# Replacements in a minibinder against the gamma subunit of dissimilatory sulfite reductase

The target was the gamma subunit of a bacterial dissimilatory sulfite reductase.

Target sequence: MPTFEVHGKCYAVDEDGFLEEPTLWNEDVAKDFAESEAIADLSPDHWKVINYIRNYYLQFGIAPMIRKVCKETGFKLNEIYKLFPSGPAKGACKLAGLPKPTGCV

Starting binder sequence: SLEDRIVAVVEKYKAKGAVDAALLDKLVDVFKANRASKKEVKRIVRNVVRRFRKDPDYAEVISYALFSLEQDEDYFANN

The two are predicted to dock like this:
């Protein structure tokens, strides 16, 4: 089983680095996973996106579409990519502890 | 053709395993440098997304190029 080891902790992840057990997510998990994305600190703007995606996932069981994320957070797509260089799926959704989105998000 | 140029950019980044912000920025830059109209961008994005349907991460970024251009308040108004 793939694992992500950081700061003496070991997280079960899928082949793409997404958390295997979404219910184990908390803000410390997000901070630990941010290191794998070369994000030194999660700013308030990062948390605005992460928390929106996480709350949407908890409510609907799927990742929100990127157009919805942009509309509800007020960020343009290029601003999302500045915050999360790997993009909305492999960056923002991963840090929000979602399973890997299947197909377009 | 512009469509061929877009395909070549995606193939170049795919060969490097790069599917991040740099690819999105390059695709947007290529469309802008050619002053592509909204209709032309939509057609090319549709065709290229279909071409890369077996590579969903790349197909996603290609469709995001259209969305990024739509959010540029002045681009399609002037083209």
């Amino acid at each position: 089983m793939p694992t992500f080891e950081v700061h003496g902790k070991c997280y079960a992840v899928d082949e793409d680095g997404f958390l295997e057990e979404p219910t184990l997510w908390n803000e410390d998990v997000a901070k630990d996973f941010a290191e794998s994305e070369a994000i030194a600190d999660l700013s308030p703007d990062h948390w605005k996106v992460i928390n929106y995606i996480r709350n949407y996932y908890l409510q609907f069981g799927i990742a929100p579409m990127i157009r919805k994320v942009c509309k509800e957070t007020g960020f343009k797509l290029n601003e999302i990519y500045k915050l999360f260089p790997s993009g909305p799926a492999k960056g923002a959704c991963k840090l929000a502890g979602l399973p890997k989105p299947t197909g377009c998000v | 053709s512009l469509e061929d140029r877009i395909v070549a950019v995606v193939e170049k980044y795919k060969a490097k395993g790069a599917v991040d912000a740099a690819l999105l920025d390059k695709l947007v830059d290529v469309f802008k440098a050619n002053r592509a109209s909204k209709k032309e961008v939509k057609r090319i994005v549709r065709n290229v997304v279909r071409r890369f349907r077996k590579d969903p991460d790349y197909a996603e970024v290609i469709s995001y190029a259209l969305f990024s251009l739509e959010q540029d308040e002045d681009y399609f108004a002037n083209n």

Every structure and effect described here was predicted by computation, with nothing measured in a laboratory.

## Binder positions near target L77 and P85

For binding to the target, S68F was predicted to be detrimental. Binder S68, on helix 4, only grazed target L77, and the phenylalanine lay against target N78 instead. The ring may have been too large to settle beside L77. The starting design remained the parent sequence.

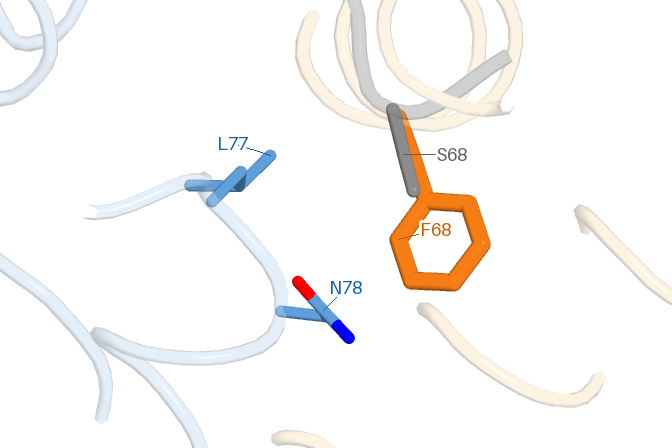
Binder replacement S68F near target L77 and N78, with the old side chain in gray, the new one in orange and target residues in blue. Throughout, dashed lines are the polar contacts of just the one model drawn; some don't hold up in repeat predictions, and the text doesn't count them.

Summary for D20W: a large predicted setback. Binder D20 sat in a loop, in marginal contact with target Y81 and P85, and the variant could not be placed reliably on the target. Such slight contacts did not explain the loss, although the loop may have lacked room for an indole. D20 was kept.

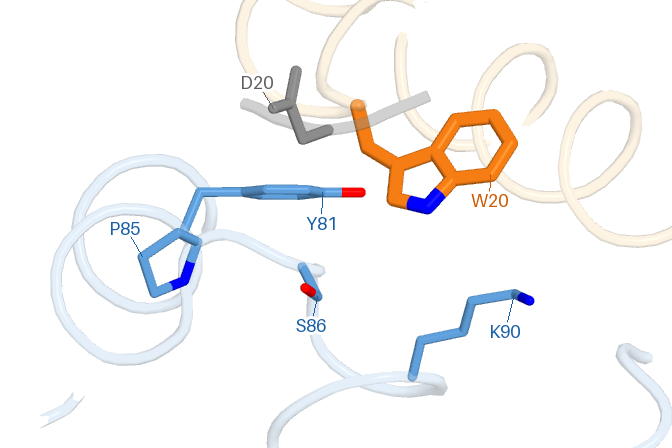
Binder replacement D20W with target Y81, P85, S86 and K90.

## Helix 4 across target I66, R67 and L77

With Y64L, modelled binding to the target was compromised. Binder Y64 rested against target I66, L77, Y81 and P88, a largely nonpolar surface. Leucine preserved these contacts except that with I66, so its shorter reach may have been the cost. The replacement was dropped.

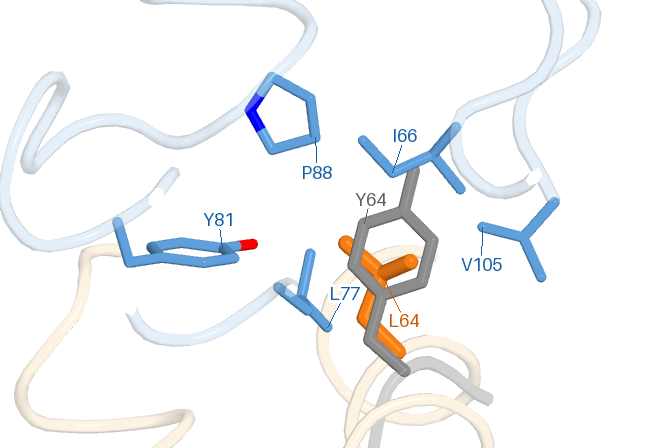
Binder replacement Y64L with target I66, L77, Y81 and P88.

Of the parent sequence and the E70D variant, neither was predicted to be the better binder. Binder E70 formed a salt bridge with target R67, whereas aspartate, a methylene shorter, held no lasting contact with the target. The bridge therefore seemed to contribute little in this background. E70 stayed in place.

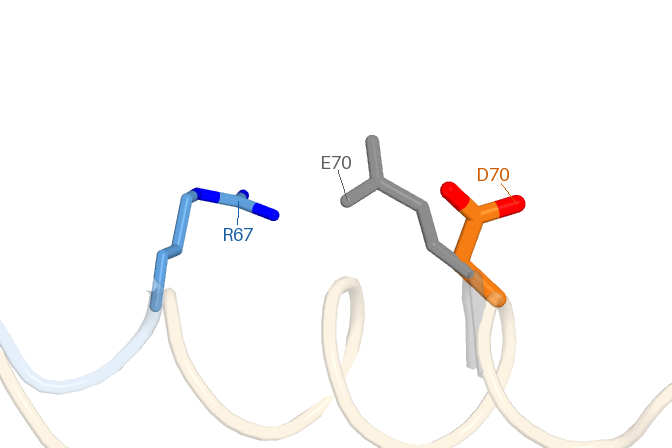
Binder replacement E70D with target R67.

On evaluation, the F67Q variant was predicted to bind far more weakly than the parent sequence. The ring of binder F67 had nestled among target I66, R67, C70 and L77, but glutamine gave no dependable model of the complex. A polar amide was presumably poor cover for this patch, and F67 was retained.

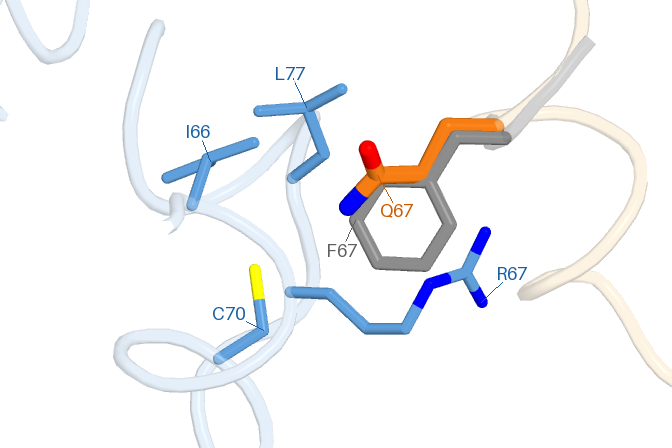
Binder replacement F67Q with target I66, R67, C70 and L77.

## Helices 2 and 4 around target Y81 and L77

For binding to the target, A21K was computed to be detrimental. Binder A21, on helix 2, touched target Y81 and shared a main-chain hydrogen bond with target P85. Lysine kept both interactions and also reached target K82. Bringing two positive side chains together may have outweighed the added contact. The parent sequence was unchanged.

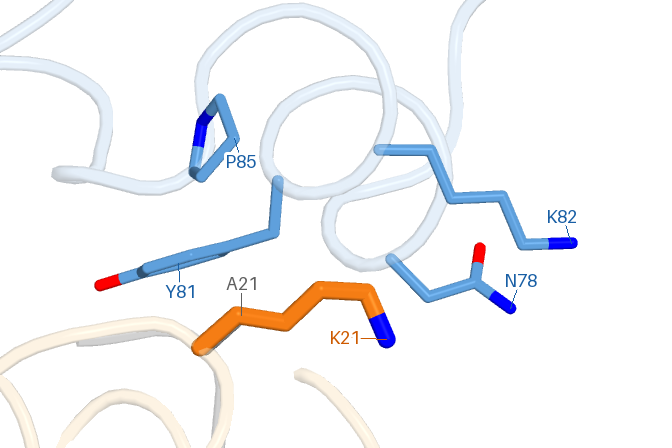
Binder replacement A21K with target N78, Y81, K82 and P85.

Summary for Y64I: a severe setback in predicted binding. Where the binder's tyrosine had spanned target I66, L77, Y81 and P88, isoleucine left the binding mode unresolved. It fared worse than its isomer leucine, suggesting that branching close to the backbone suited this helical position poorly. It was not adopted.

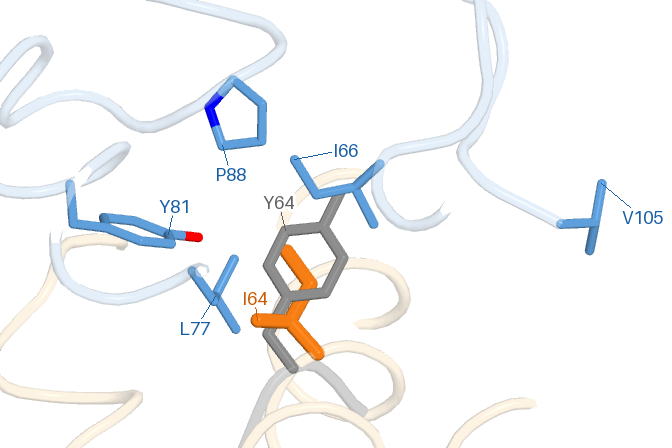
Binder replacement Y64I with target I66, L77, Y81 and P88.

With S68V, binding to the target was expected to improve. Valine turned the glancing approach of binder S68 to target L77 into close contact. A compact nonpolar group apparently fitted against the leucine, which the bulkier phenylalanine had missed. S68V entered the parent sequence.

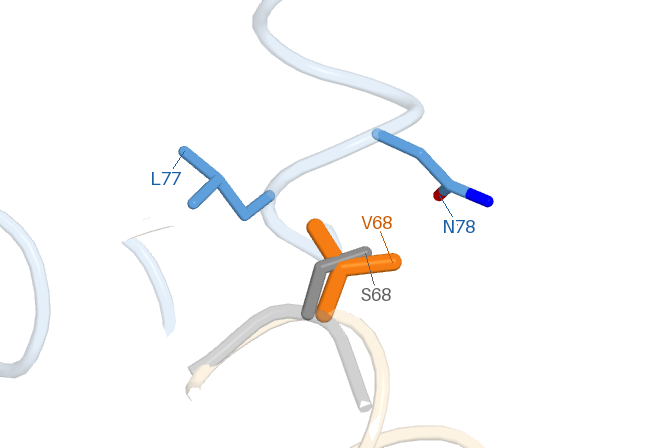
Binder replacement S68V with target L77 and N78.

Of the parent sequence and the E60Q/Y64D variant, the better predicted binder was the variant. On helix 4, binder E60 had brushed target A89 and V105, and Q60 brushed only V105. Binder D64 gave up the tyrosine's contacts with target I66 and P88, stayed against L77 and Y81, and gained a hydrogen bond to Y81.

That bond may have repaid the lost nonpolar contact, while the loss of charge at binder position 60 may have eased the arrival of a carboxylate one turn away. This trial could not apportion the credit. Both replacements were carried forward.

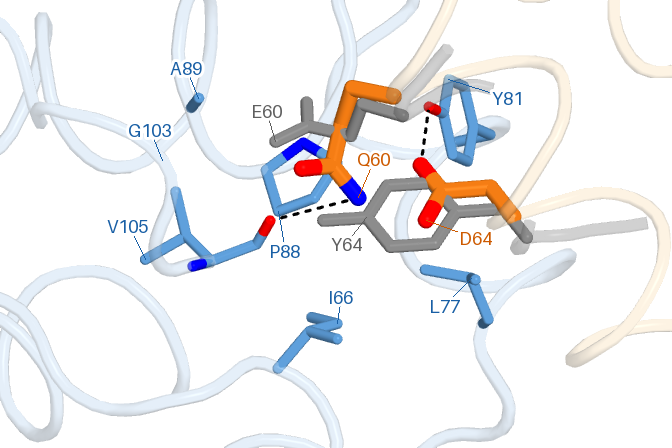
Binder replacements E60Q/Y64D with target I66, L77, Y81, P88, A89 and V105.

When A21Y/Q60M was evaluated, predicted binding was much weaker than for the parent sequence. Binder A21 had fitted closely against target Y81 and P85, its backbone bonded to that of P85, while binder Q60 had only skimmed target V105. No trustworthy complex emerged for the variant. Crowding by tyrosine at position 21 was a plausible cause, but a role for methionine could not be excluded. Neither replacement was kept.

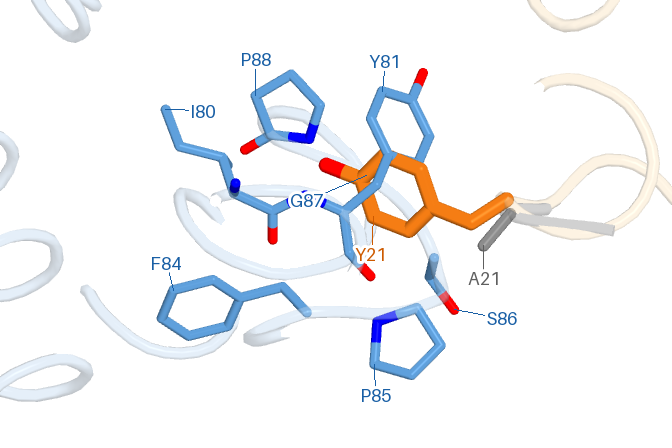
Binder replacement A21Y, with the variant superimposed on the parent's pose, near target Y81, F84, P85 and P88.

## Helix 4 from target K90 to target R67 and L77

For binding to the target, D57E/F67D was predicted to be highly detrimental. Binder E57 preserved the contact and salt bridge that D57 made with target K90, but lay near the like charge of target D16. Binder D67 exchanged the ring's contacts with target I66, R67, C70 and L77 for a salt bridge to R67. Loss of nonpolar cover would agree with the F67Q result, although repulsion at position 57 could have contributed. The pair was discarded.

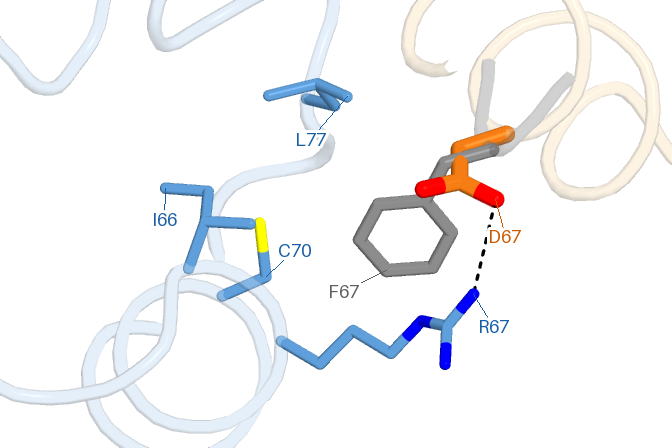
Binder replacement F67D with target I66, R67, C70 and L77.

Summary for D64G: a major computed setback. Binder D64 had lain against target L77 and Y81 and hydrogen-bonded to the latter, whereas glycine retained only a faint contact with L77. Besides removing these interactions, glycine may have loosened the helix. D64 was retained.

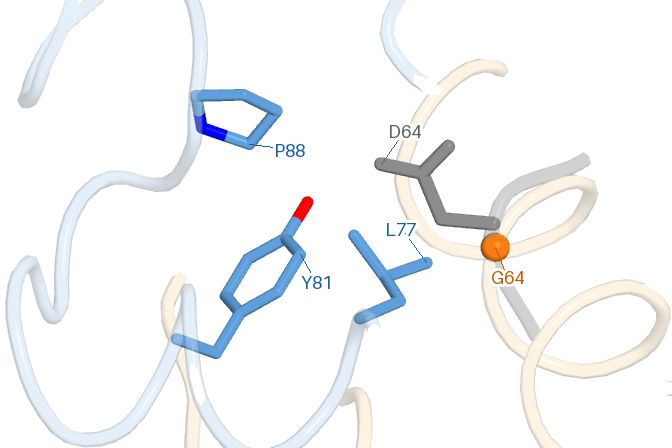
Binder replacement D64G with target L77, Y81 and P88.

With F67I, modelled binding to the target improved. Isoleucine stayed against target R67 and L77 but no longer reached I66 or C70, and elsewhere binder D57 gained a salt bridge with target K100. The smaller hydrophobic side chain may have let helix 4 seat differently while still covering L77. F67I joined the parent sequence.

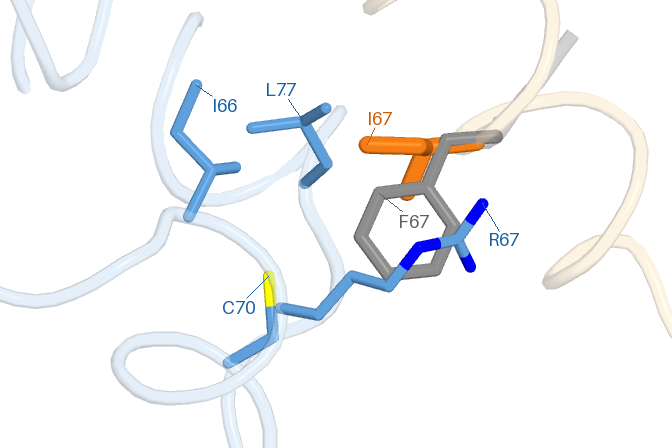
Binder replacement F67I with target I66, R67, C70 and L77.

Between the parent sequence and the Q60Y/E73T variant, the prediction favored the parent as the better binder. Binder Q60 by now rested on target I66, whereas tyrosine lay against target A89 and hydrogen-bonded to the backbone of target P101. In a binder loop, E73 had lightly touched target K76, and threonine made no persistent contact. The new interactions apparently did not offset the losses, but the two effects were not separated. Both replacements were set aside.

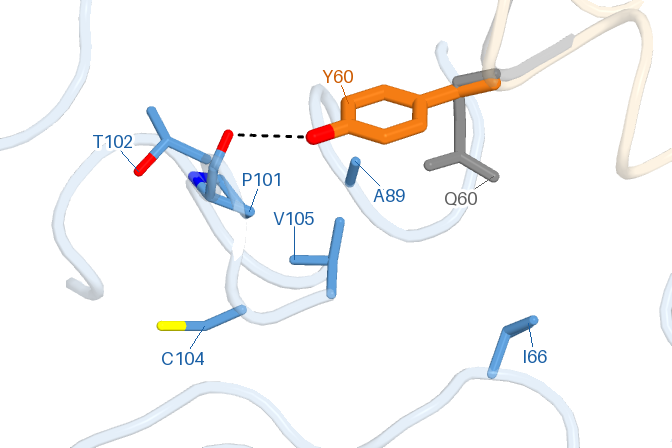
Binder replacement Q60Y with target I66, A89, P101 and V105.

On evaluation, the I67W variant was expected to bind far more weakly than the parent sequence. Binder I67 had fitted against target R67 and L77, and with tryptophan the binder's placement became uncertain. Since phenylalanine had been accommodated and isoleucine preferred, the indole probably exceeded the available space. I67 was kept.

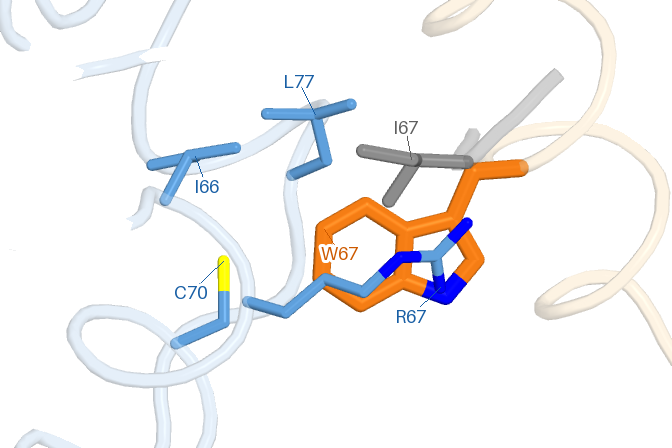
Binder replacement I67W with target I66, R67, C70 and L77.

For binding to the target, D64Y was predicted to be strongly detrimental. The restored tyrosine contacted target I66, L77, Y81 and P88 and hydrogen-bonded to the backbone of target V105, but the bond to Y81 was gone. Elsewhere, binder A21 lost both its contact and its main-chain bond with target P85, and binder D57 lost its bridge to target K100.

The ring may thus have gained local contacts by displacing the rest of the binder. This trial isolated position 64 and supported aspartate over tyrosine, at least alongside binder Q60, I67 and V68. D64 stayed.

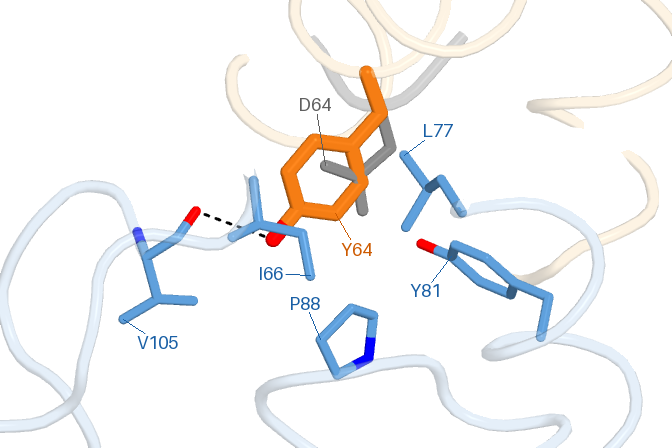
Binder replacement D64Y with target I66, L77, Y81, P88 and V105.

## The whole interface

The best design carried E60Q/Y64D/F67I/S68V. Its interface was modelled with confidence, and it was predicted to bind far better than the starting design.

Final binder sequence: SLEDRIVAVVEKYKAKGAVDAALLDKLVDVFKANRASKKEVKRIVRNVVRRFRKDPDYAQVISDALIVLEQDEDYFANN

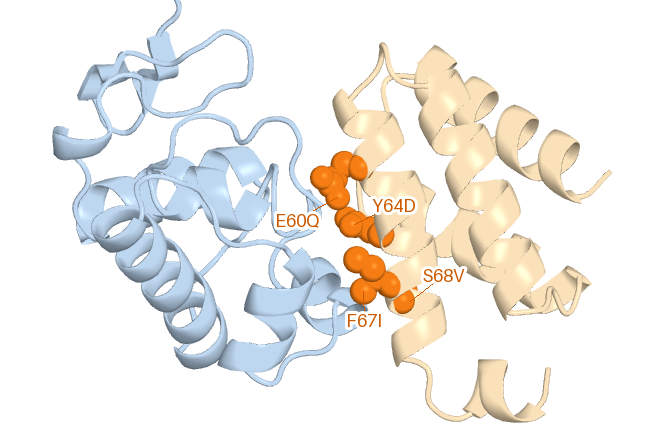
The final complex, with the target in pale blue, the binder in pale orange and side chains that differ from the start as orange spheres.

The predictions favored compact side chains on helix 4 around target L77 and Y81. Binder position 67 did best with a medium-sized hydrophobic residue, isoleucine, and position 68 with valine, which in the final model contacted target L77 and N78. Position 64 favored an aspartate hydrogen-bonded to target Y81, accompanied by a glutamine at position 60 whose own contribution was never isolated.

Around this core, the favored design kept binder D20 in its loop, a small A21 with its backbone bonded to target P85, and L24 against target Y81. Binder D57 bridged to target K90 and K100 despite the nearby target D16, and binder Q71 touched target K76 and bonded to the backbone of L77. Binder L24 and Q71 were not varied, and the bridge from binder E70 to target R67 appeared dispensable where tested.

The predictions disfavored tryptophan at binder position 20, lysine at 21, glycine or bulky nonpolar and aromatic residues at 64, polar residues or tryptophan at 67, and phenylalanine at 68. Side chains that touched more of the target did not necessarily rank higher, and the preferred ones appeared to fit locally while leaving the binder's other contacts in place.